Biochemist: The target is a bacterial gluconokinase, with this sequence: MHRTAPLIVVMGVSAVGKSTIGLGIADRLGVPFRDADDLHPAANVAKMRAGTPLDDDDRWPWLDIVGLELQAAAAASGLVIACSALRRAYRDRLRAQAPTVEFVHLHADDAVLAARAAGRNGHFMPPSLLASQLATLEPLGADELGVLVDVDASIEAIVDHAVVGLTERGVDRA

The starting design is a 76-residue minibinder: PSEELAIATLLLIKAVRLAKRMRYGLPVDLEEIARLKRMMREKLERGSGGSSAFDEFRAEYEEAIREFEEYERRNQ

Predicted structure:
């Protein structure tokens, strides 16, 4: 069986540790890591600096850039990219550009996430931001390529669970 | 302390999710509406005692309570 270059999106709300876990996964798979937040067009960056929330019209060009990164990586060694990808429609947009992409949905119980947002075990984040993200989140569907990983564990355990789940689906190191 | 902030955060998460269900016409439990309103009001009363730890919740809790009460009026 031929293996394709691994294309992995690490998704979830801000409190799940997408970048830390994504770096760990990328190291295990032997591929580069990117953070999708670094790929926003200048217009989005300006809007966010002014304190204005992004809408979907702002997100589509950004998701297209993320999709192009995944597409280019498919022709190279692969990629792990951290991207919240909270709605199914966002994930569909990425799959249109990179059909073999798989999602690692990092999740935890609301109580665990609330404790993290309050400053325990990590960076403080505004509670209203977490609440909004959780209300927006459409969990990874059973028909979507990917794995679900509970983040109420050590970083090493979370990375191990993600890599095992991806390997069981036929994703190997590049 | 951070435990009280975490509890208040969890209450806000529950309130925002219930409000979203109301907006999309999904089933909601009227007893849960009443319970969450009571709990949010309790946190607002603690904040009125001068604690800055929960000032950031005031606007969000007040908006959620208003939305719950509007829903209750429409569904009498």
């Amino acid at each position: 069986m031929h293996r394709t270059a691994p294309l992995i999106v690490v998704m979830g709300v801000s409190a799940v540790g997408k970048s830390t876990i994504g770096l760990g996964i990328a190291d295990r798979l032997g591929v580069p890591f990117r953070d999708a937040d670094d790929l926003h067009p200048a217009a989005n960056v300006a809007k966010m600096r002014a304190g204005t929330p992004l809408d979907d019209d702002d997100r589509w060009p950004w998701l297209d850039i993320v999709g192009l990164e995944l597409q280019a990586a498919a022709a190279a060694s692969g990629l792990v990219i951290a991207c919240s990808a909270l709605r199914r429609a966002y994930r569909d947009r990425l799959r249109a550009q990179a059909p073999t992409v798989e999602f690692v949905h990092l999740h935890a119980d609301d109580a665990v996430l609330a404790a993290r947002a309050a400053g325990r075990n990590g960076h403080f984040m505004p509670p209203s931001l977490l609440a909004s993200q959780l209300a927006t989140l459409e969990p990874l569907g059973a028909d979507e390529l990917g794995v679900l990983v509970d983040v109420d564990a050590s970083i090493e355990a979370i990375v191990d669970h993600a890599v095992v789940g991806l390997t069981e689906r036929g994703v190997d190191r590049a | 302390p951070s435990e009280e902030l975490a509890i208040a955060t969890l209450l806000l998460i529950k309130a925002v999710r219930l409000a979203k269900r109301m907006r999309y016409g999904l089933p909601v439990d009227l007893e849960e509406i009443a319970r969450l309103k009571r709990m949010m009001r309790e946190k607002l009363e603690r904040g009125s005692g001068g604690s800055s730890a929960f000032d950031e919740f005031r606007a969000e809790y007040e908006e959620a309570i208003r939305e719950f009460e509007e829903y209750e009026r429409r569904n009498q």

Where do they meet?

Structural biologist: The site is a largely nonpolar, mostly helical patch on the target, from A108 to L137. Every residue we discuss above 100 is the target's, and the lower numbers are the binder's. All structures and binding effects here are computed, and none is measured.

Binder helix 1 supplies most contacts. L5 touches A118, T9 meets A114 and P127, and L10 lies against D110 and A111. L12, I13 and V16 gather around A131, with I13 also reaching D110, L130 and L134. R17 forms a salt bridge with D110, and K20 hydrogen-bonds to the backbone of A135. From helix 3, F57 touches P127 and E60 touches S128. This design is our template until a mutant ranks better.

Biochemist: What does I13E+R17Q do?

Structural biologist: It ranks far worse, with no reliable bound structure. Glutamate puts a negative charge where I13 lay between the target's leucines and the acidic D110, while glutamine removes the positive charge that paired with D110. Either could be responsible.

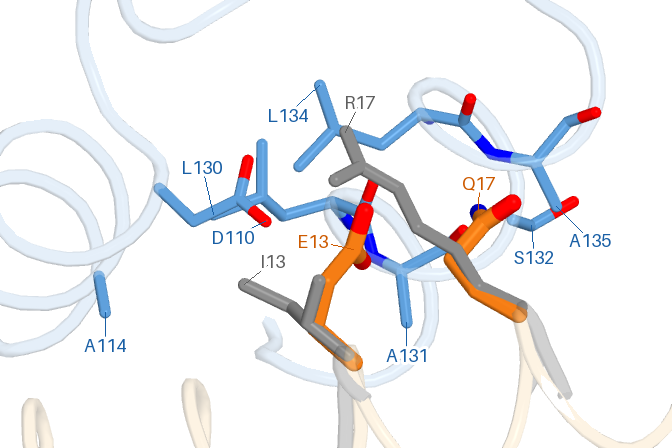
I13E+R17Q laid onto the template's pose near target D110, L130, A131 and L134, with old side chains gray, new ones orange and target residues blue. The close-ups each come from a single predicted structure, whose polar contacts are dashed; a bond that most other predictions lack is treated as absent in the text.

Biochemist: And A6P+L10Y?

Structural biologist: The predicted effect is negative, and the pose is uncertain. A6 only grazed target A114, A115 and A118, but proline lacks a backbone hydrogen-bond donor and may distort helix 1. Tyrosine also adds bulk where L10 met D110 and A111, and this pair cannot separate the effects.

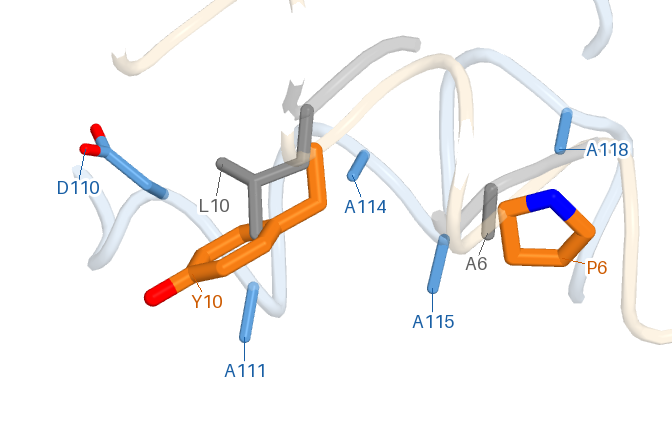
A6P+L10Y beside target D110, A111, A114, A115 and A118.

Biochemist: What about E56D, in helix 3?

Structural biologist: Predicted binding is greatly improved, and this becomes the template. E56 had no consistent contact, whereas D56, with the same charge and one methylene fewer, rests against target P127. Helix 1 changes its contacts too: I13 gains L113, V16 gains L134, and K14 forms a salt bridge with D110. Meanwhile L5 loses A118, T9 loses P127 and L10 loses A111. The shorter side chain may let the whole binder settle differently, which could matter more than its own contact.

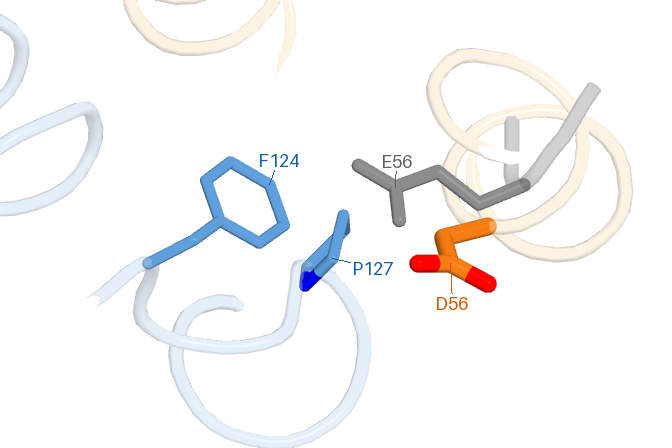
E56D with target F124 and P127.

Biochemist: How does L10M+K14H fare?

Structural biologist: It scores far below the template and cannot be placed with confidence. L10 lay against target D110 and A114, and methionine is a more flexible substitute. Histidine is shorter than lysine and mostly uncharged at neutral pH, so it would poorly replace the K14 salt bridge to D110. I suspect that loss, though neither mutation is isolated.

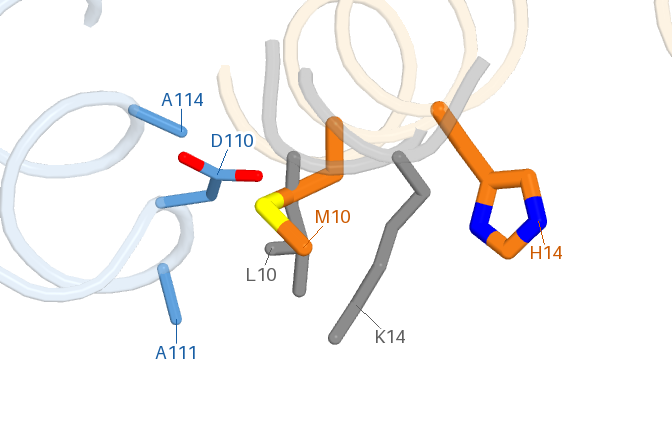
L10M+K14H near target D110, A111 and A114.

Biochemist: What happens with D56F?

Structural biologist: The predicted effect is strongly negative, and no dependable pose emerges. An aromatic ring might seem a good partner for target P127, but it is much larger than the aspartate that sat there. With both glutamate and phenylalanine ranking below aspartate, I infer that this position has little room.

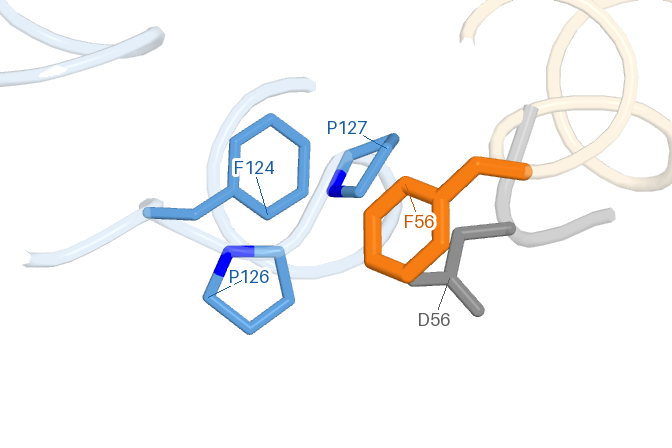
D56F laid onto the template's pose beside target F124, P126 and P127.

Biochemist: And L10Y+P27R?

Structural biologist: Predicted binding is about unchanged, so the template stays. Y10 keeps target D110 and trades A114 for A111. Position 27, in a binder loop, makes no steady contact with either side chain. Since tyrosine fits here, proline becomes the likelier problem in A6P+L10Y, although that mutant had a different template.

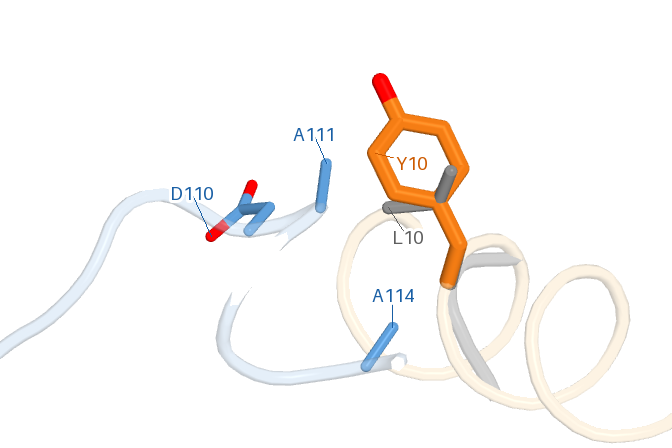
L10Y beside target D110, A111 and A114.

Biochemist: What does K14I+R23M give?

Structural biologist: It is computed to be highly unfavorable. Isoleucine cannot form the salt bridge with target D110, and I14 loses steady contact altogether. M23 gives up only the faint touch of R23 on A135. Both mutants that replace K14 rank far worse, which suggests its charge matters, but each carries a second mutation.

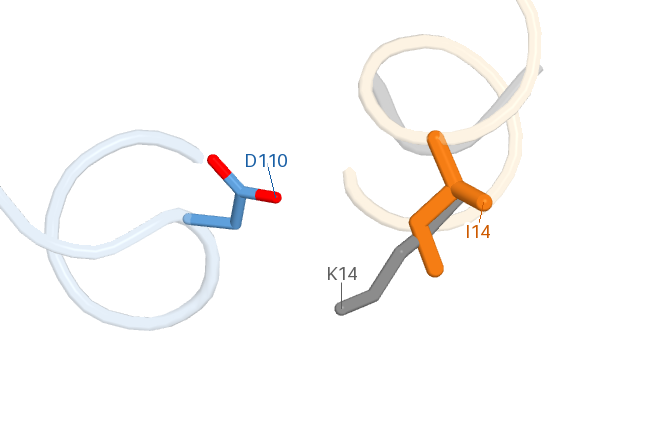
K14I with target D110.

Biochemist: How about R17K?

Structural biologist: It ranks about level with the template and is not carried forward. Lysine keeps both the packing and the salt bridge with target D110, and L5 regains A118. A long, positively charged side chain seems sufficient here, without any special need for arginine.

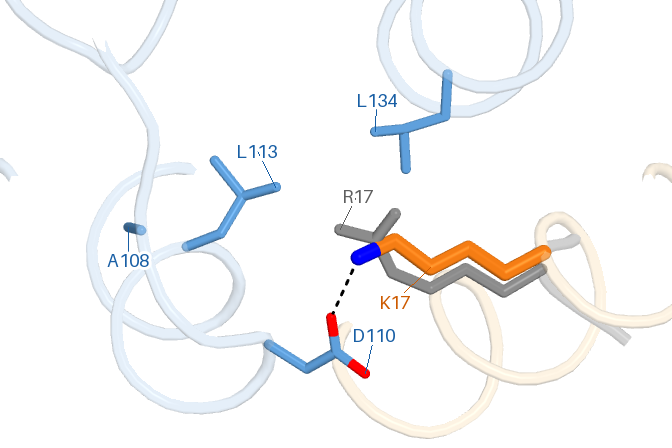
R17K among target A108, D110, L113 and L134.

Biochemist: What is the effect of A6V+T9F?

Structural biologist: Predicted binding is improved, and the pair joins E56D in the template. T9 touched only target A114, but F9 spreads over A114, A117, A118, F124, P127 and L130. The small alanines probably leave a hollow that a ring can fill, bordered by larger nonpolar side chains. V6 turns a glancing contact into packing against A114 and A115. Nearby, binder P1 picks up A118 and G119, and L5 meets A118 again. F9 makes the more extensive change, but the credit belongs to the pair.

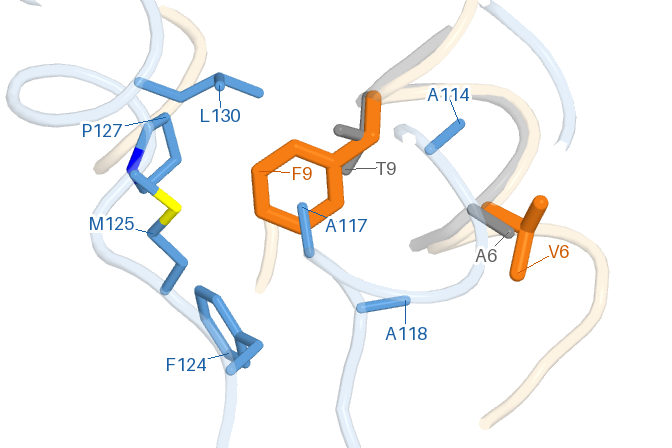
A6V+T9F with target A114, A117, A118, F124, P127 and L130.

Biochemist: What about L10Y+A53I?

Structural biologist: The predicted effect is roughly neutral, and we keep the template. Y10 again exchanges target A114 for A111 while holding D110, and K14 adds packing against D110. Position 53, in helix 3, has no consistent contact before or after, so its extra nonpolar bulk apparently goes unused.

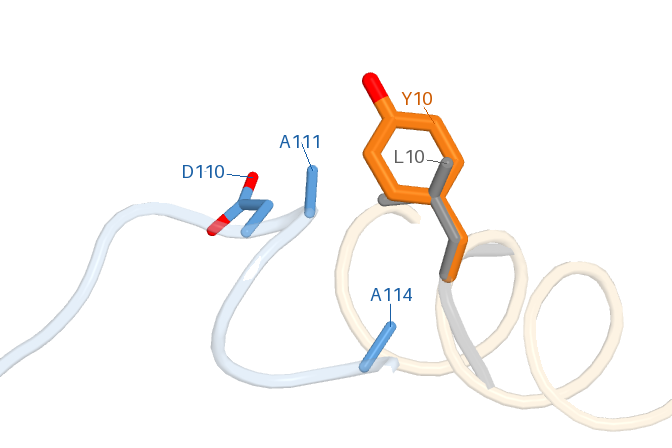
L10Y near target D110, A111 and A114.

Biochemist: And L5T+R58Q?

Structural biologist: That scores about the same as the template, which stands. The smaller threonine keeps target A118 but no longer reaches F124, so that leucine contact looks dispensable. Neither arginine nor glutamine at position 58 in helix 3 engages the target steadily.

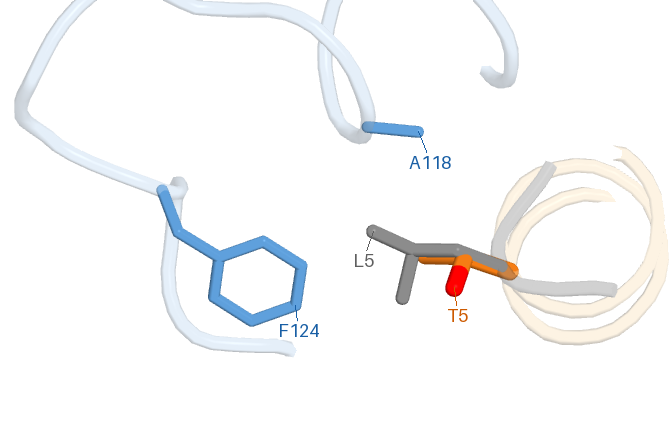
L5T beside target A118 and F124.

Biochemist: What does L10Y do alone?

Structural biologist: Predicted binding is essentially unchanged, so leucine stays. Tyrosine makes the same swap of target A114 for A111, and K14 again packs against D110. This isolates what the pairs suggested: position 10 accepts a ring but gains nothing from it, perhaps because it lies at the rim of the interface.

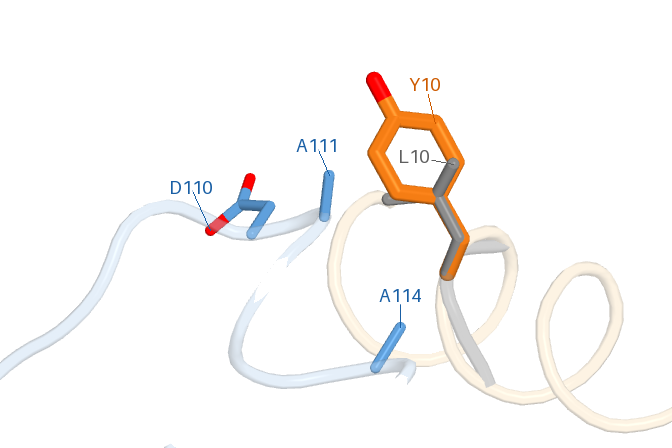
L10Y with target D110, A111 and A114.

Biochemist: How does M39G fare?

Structural biologist: It ranks about even, leaving the template as it is. Position 39 is in binder helix 2 and has no steady target contact with either residue. P1 gains a contact with target R120, with no evident benefit. Glycine generally destabilizes helices, so a neutral binding prediction does not show that the fold is equally stable.

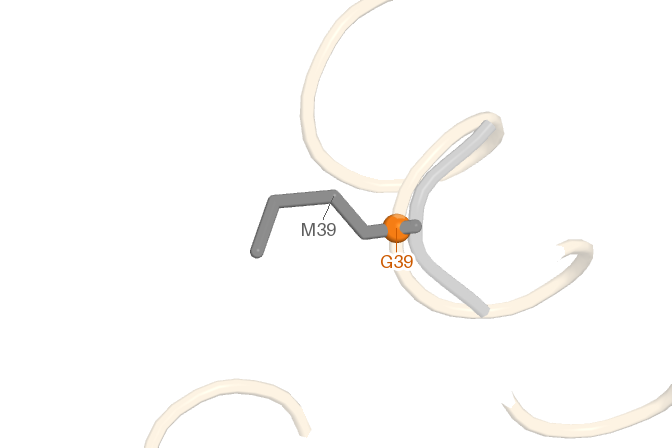
M39G, with no target residue close enough to be drawn.

Biochemist: And A53I by itself?

Structural biologist: It is computed to be about neutral and is not kept. Like alanine, isoleucine finds no lasting partner on the target. L10 loses A114 without apparent cost, consistent with its tolerance of tyrosine.

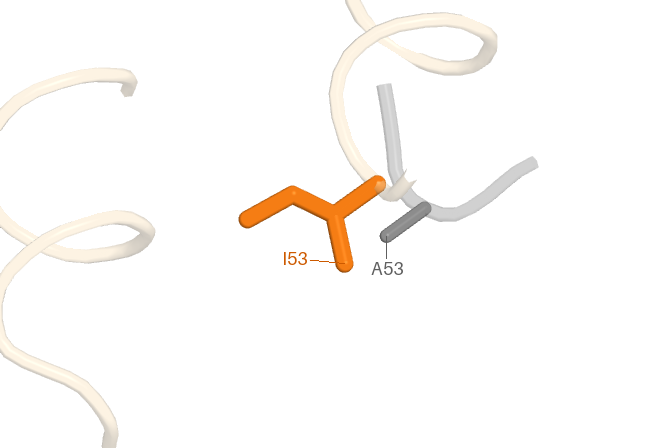
A53I, with no target residue near enough to be shown.

Biochemist: What happens with L12P+V16A?

Structural biologist: Predicted binding is sharply reduced. L12 lay against target P127 and A131, whereas proline just brushes A131. V16 covered A131, L134 and A135, and alanine retains only A131. Elsewhere F9 loses L130, I13 loses L113 and K20 loses its hydrogen bond to the L134 backbone, although A53 gains F124. A proline in mid-helix and a smaller side chain one turn later could each loosen this face.

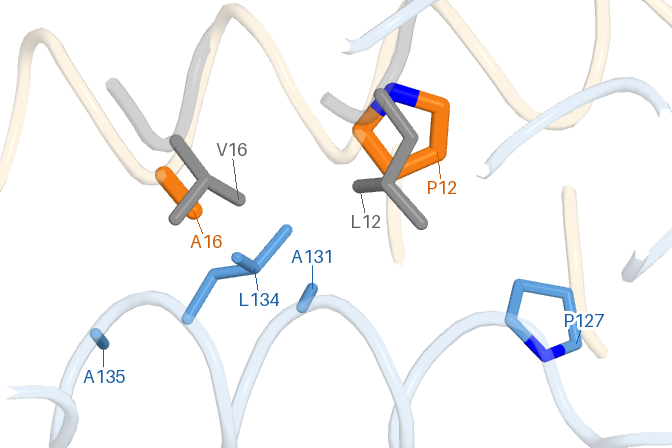
L12P+V16A with target P127, A131, L134 and A135.

Biochemist: What about L5I?

Structural biologist: It scores about level, and the template holds. Isoleucine keeps target A118 and F124. V6 gains A118, F9 gains M125 and F57 gains F124, while L10 loses A114. Those added contacts do not translate into a better ranking, and position 5 again looks permissive.

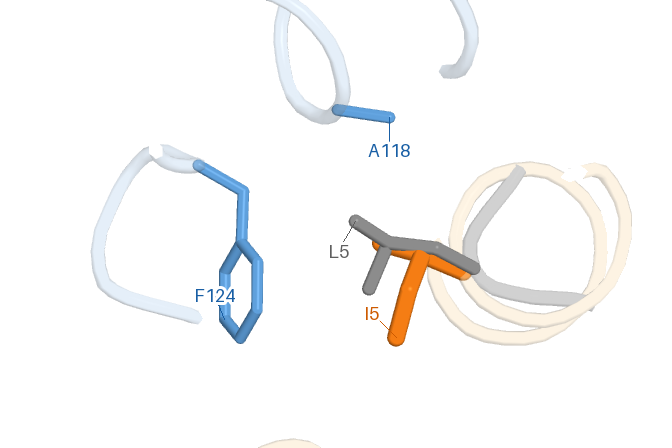
L5I beside target A118 and F124.

Biochemist: And L12V+I13Y?

Structural biologist: This mutant ranks far worse, and its placement is unreliable. I13 fitted among target D110, L113, A114, L130 and L134, where tyrosine may be too large. Valine shortens the side chain that met P127 and A131, and favors helices less than leucine does. Crowding at 13 is plausible, but either mutation could contribute.

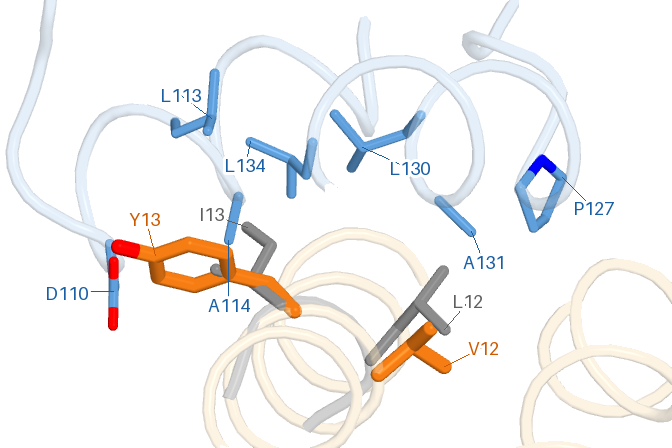
L12V+I13Y laid onto the template's pose near target L113, P127, L130, A131 and L134.

Biochemist: What does V16Q do?

Structural biologist: It is computed to be strongly unfavorable, with no trustworthy pose. Valine sat against the nonpolar side chains of target A131, L134 and A135. Glutamine is longer and brings an amide that probably finds few hydrogen-bond partners there. This single mutation suggests that position 16 needs a compact nonpolar side chain.

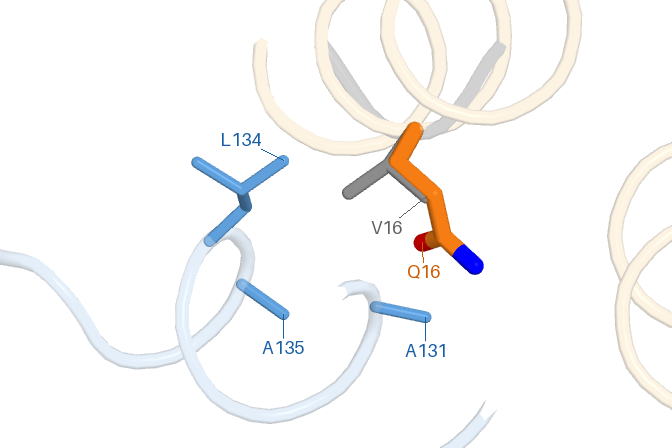
V16Q laid onto the template's pose beside target A131, L134 and A135.

Biochemist: Which design comes out best overall?

Structural biologist: The one carrying A6V+T9F+E56D. It ranks far better than the start, and its interface is predicted with confidence. Its sequence is: PSEELVIAFLLLIKAVRLAKRMRYGLPVDLEEIARLKRMMREKLERGSGGSSAFDDFRAEYEEAIREFEEYERRNQ

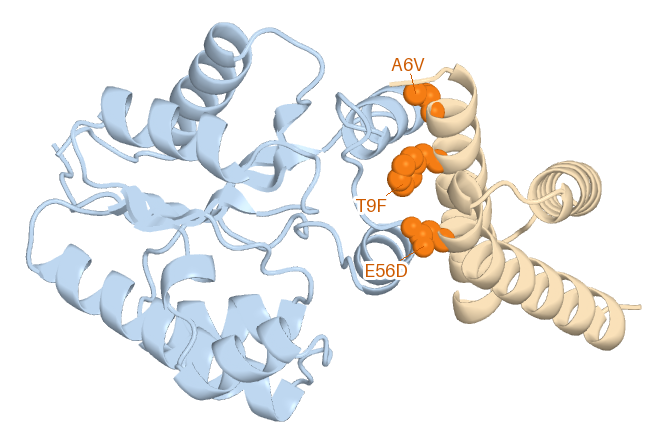
The final complex, with the target pale blue, the binder pale orange and the side chains changed by A6V+T9F+E56D as orange spheres.

Biochemist: So what does this target want from a binder?

Structural biologist: The predictions favor an unbroken helix with a closely fitted nonpolar face. V6 and an aromatic F9 cover the target's alanine-rich stretch, with the ring reaching F124, P127 and L130. L12, I13 and V16 continue that face across P127, L113, A131 and L134. Positive side chains at 14 and 17 pair with D110, with lysine or arginine serving at 17, and K20 hydrogen-bonds to the backbone of L134 and L137. In helix 3, a short aspartate at 56 is favored beside P127, which F57 and E60 also touch.

Positions 5 and 10 allow some variety, and the mutations at 27, 39, 53 and 58, away from the contact surface, make little predicted difference. The predictions argue against phenylalanine at 56 and glutamine at 16. With less certainty, because the evidence comes from paired mutations, they also argue against proline within helix 1, an acidic or bulky residue at 13, and removing the positive charges that face D110.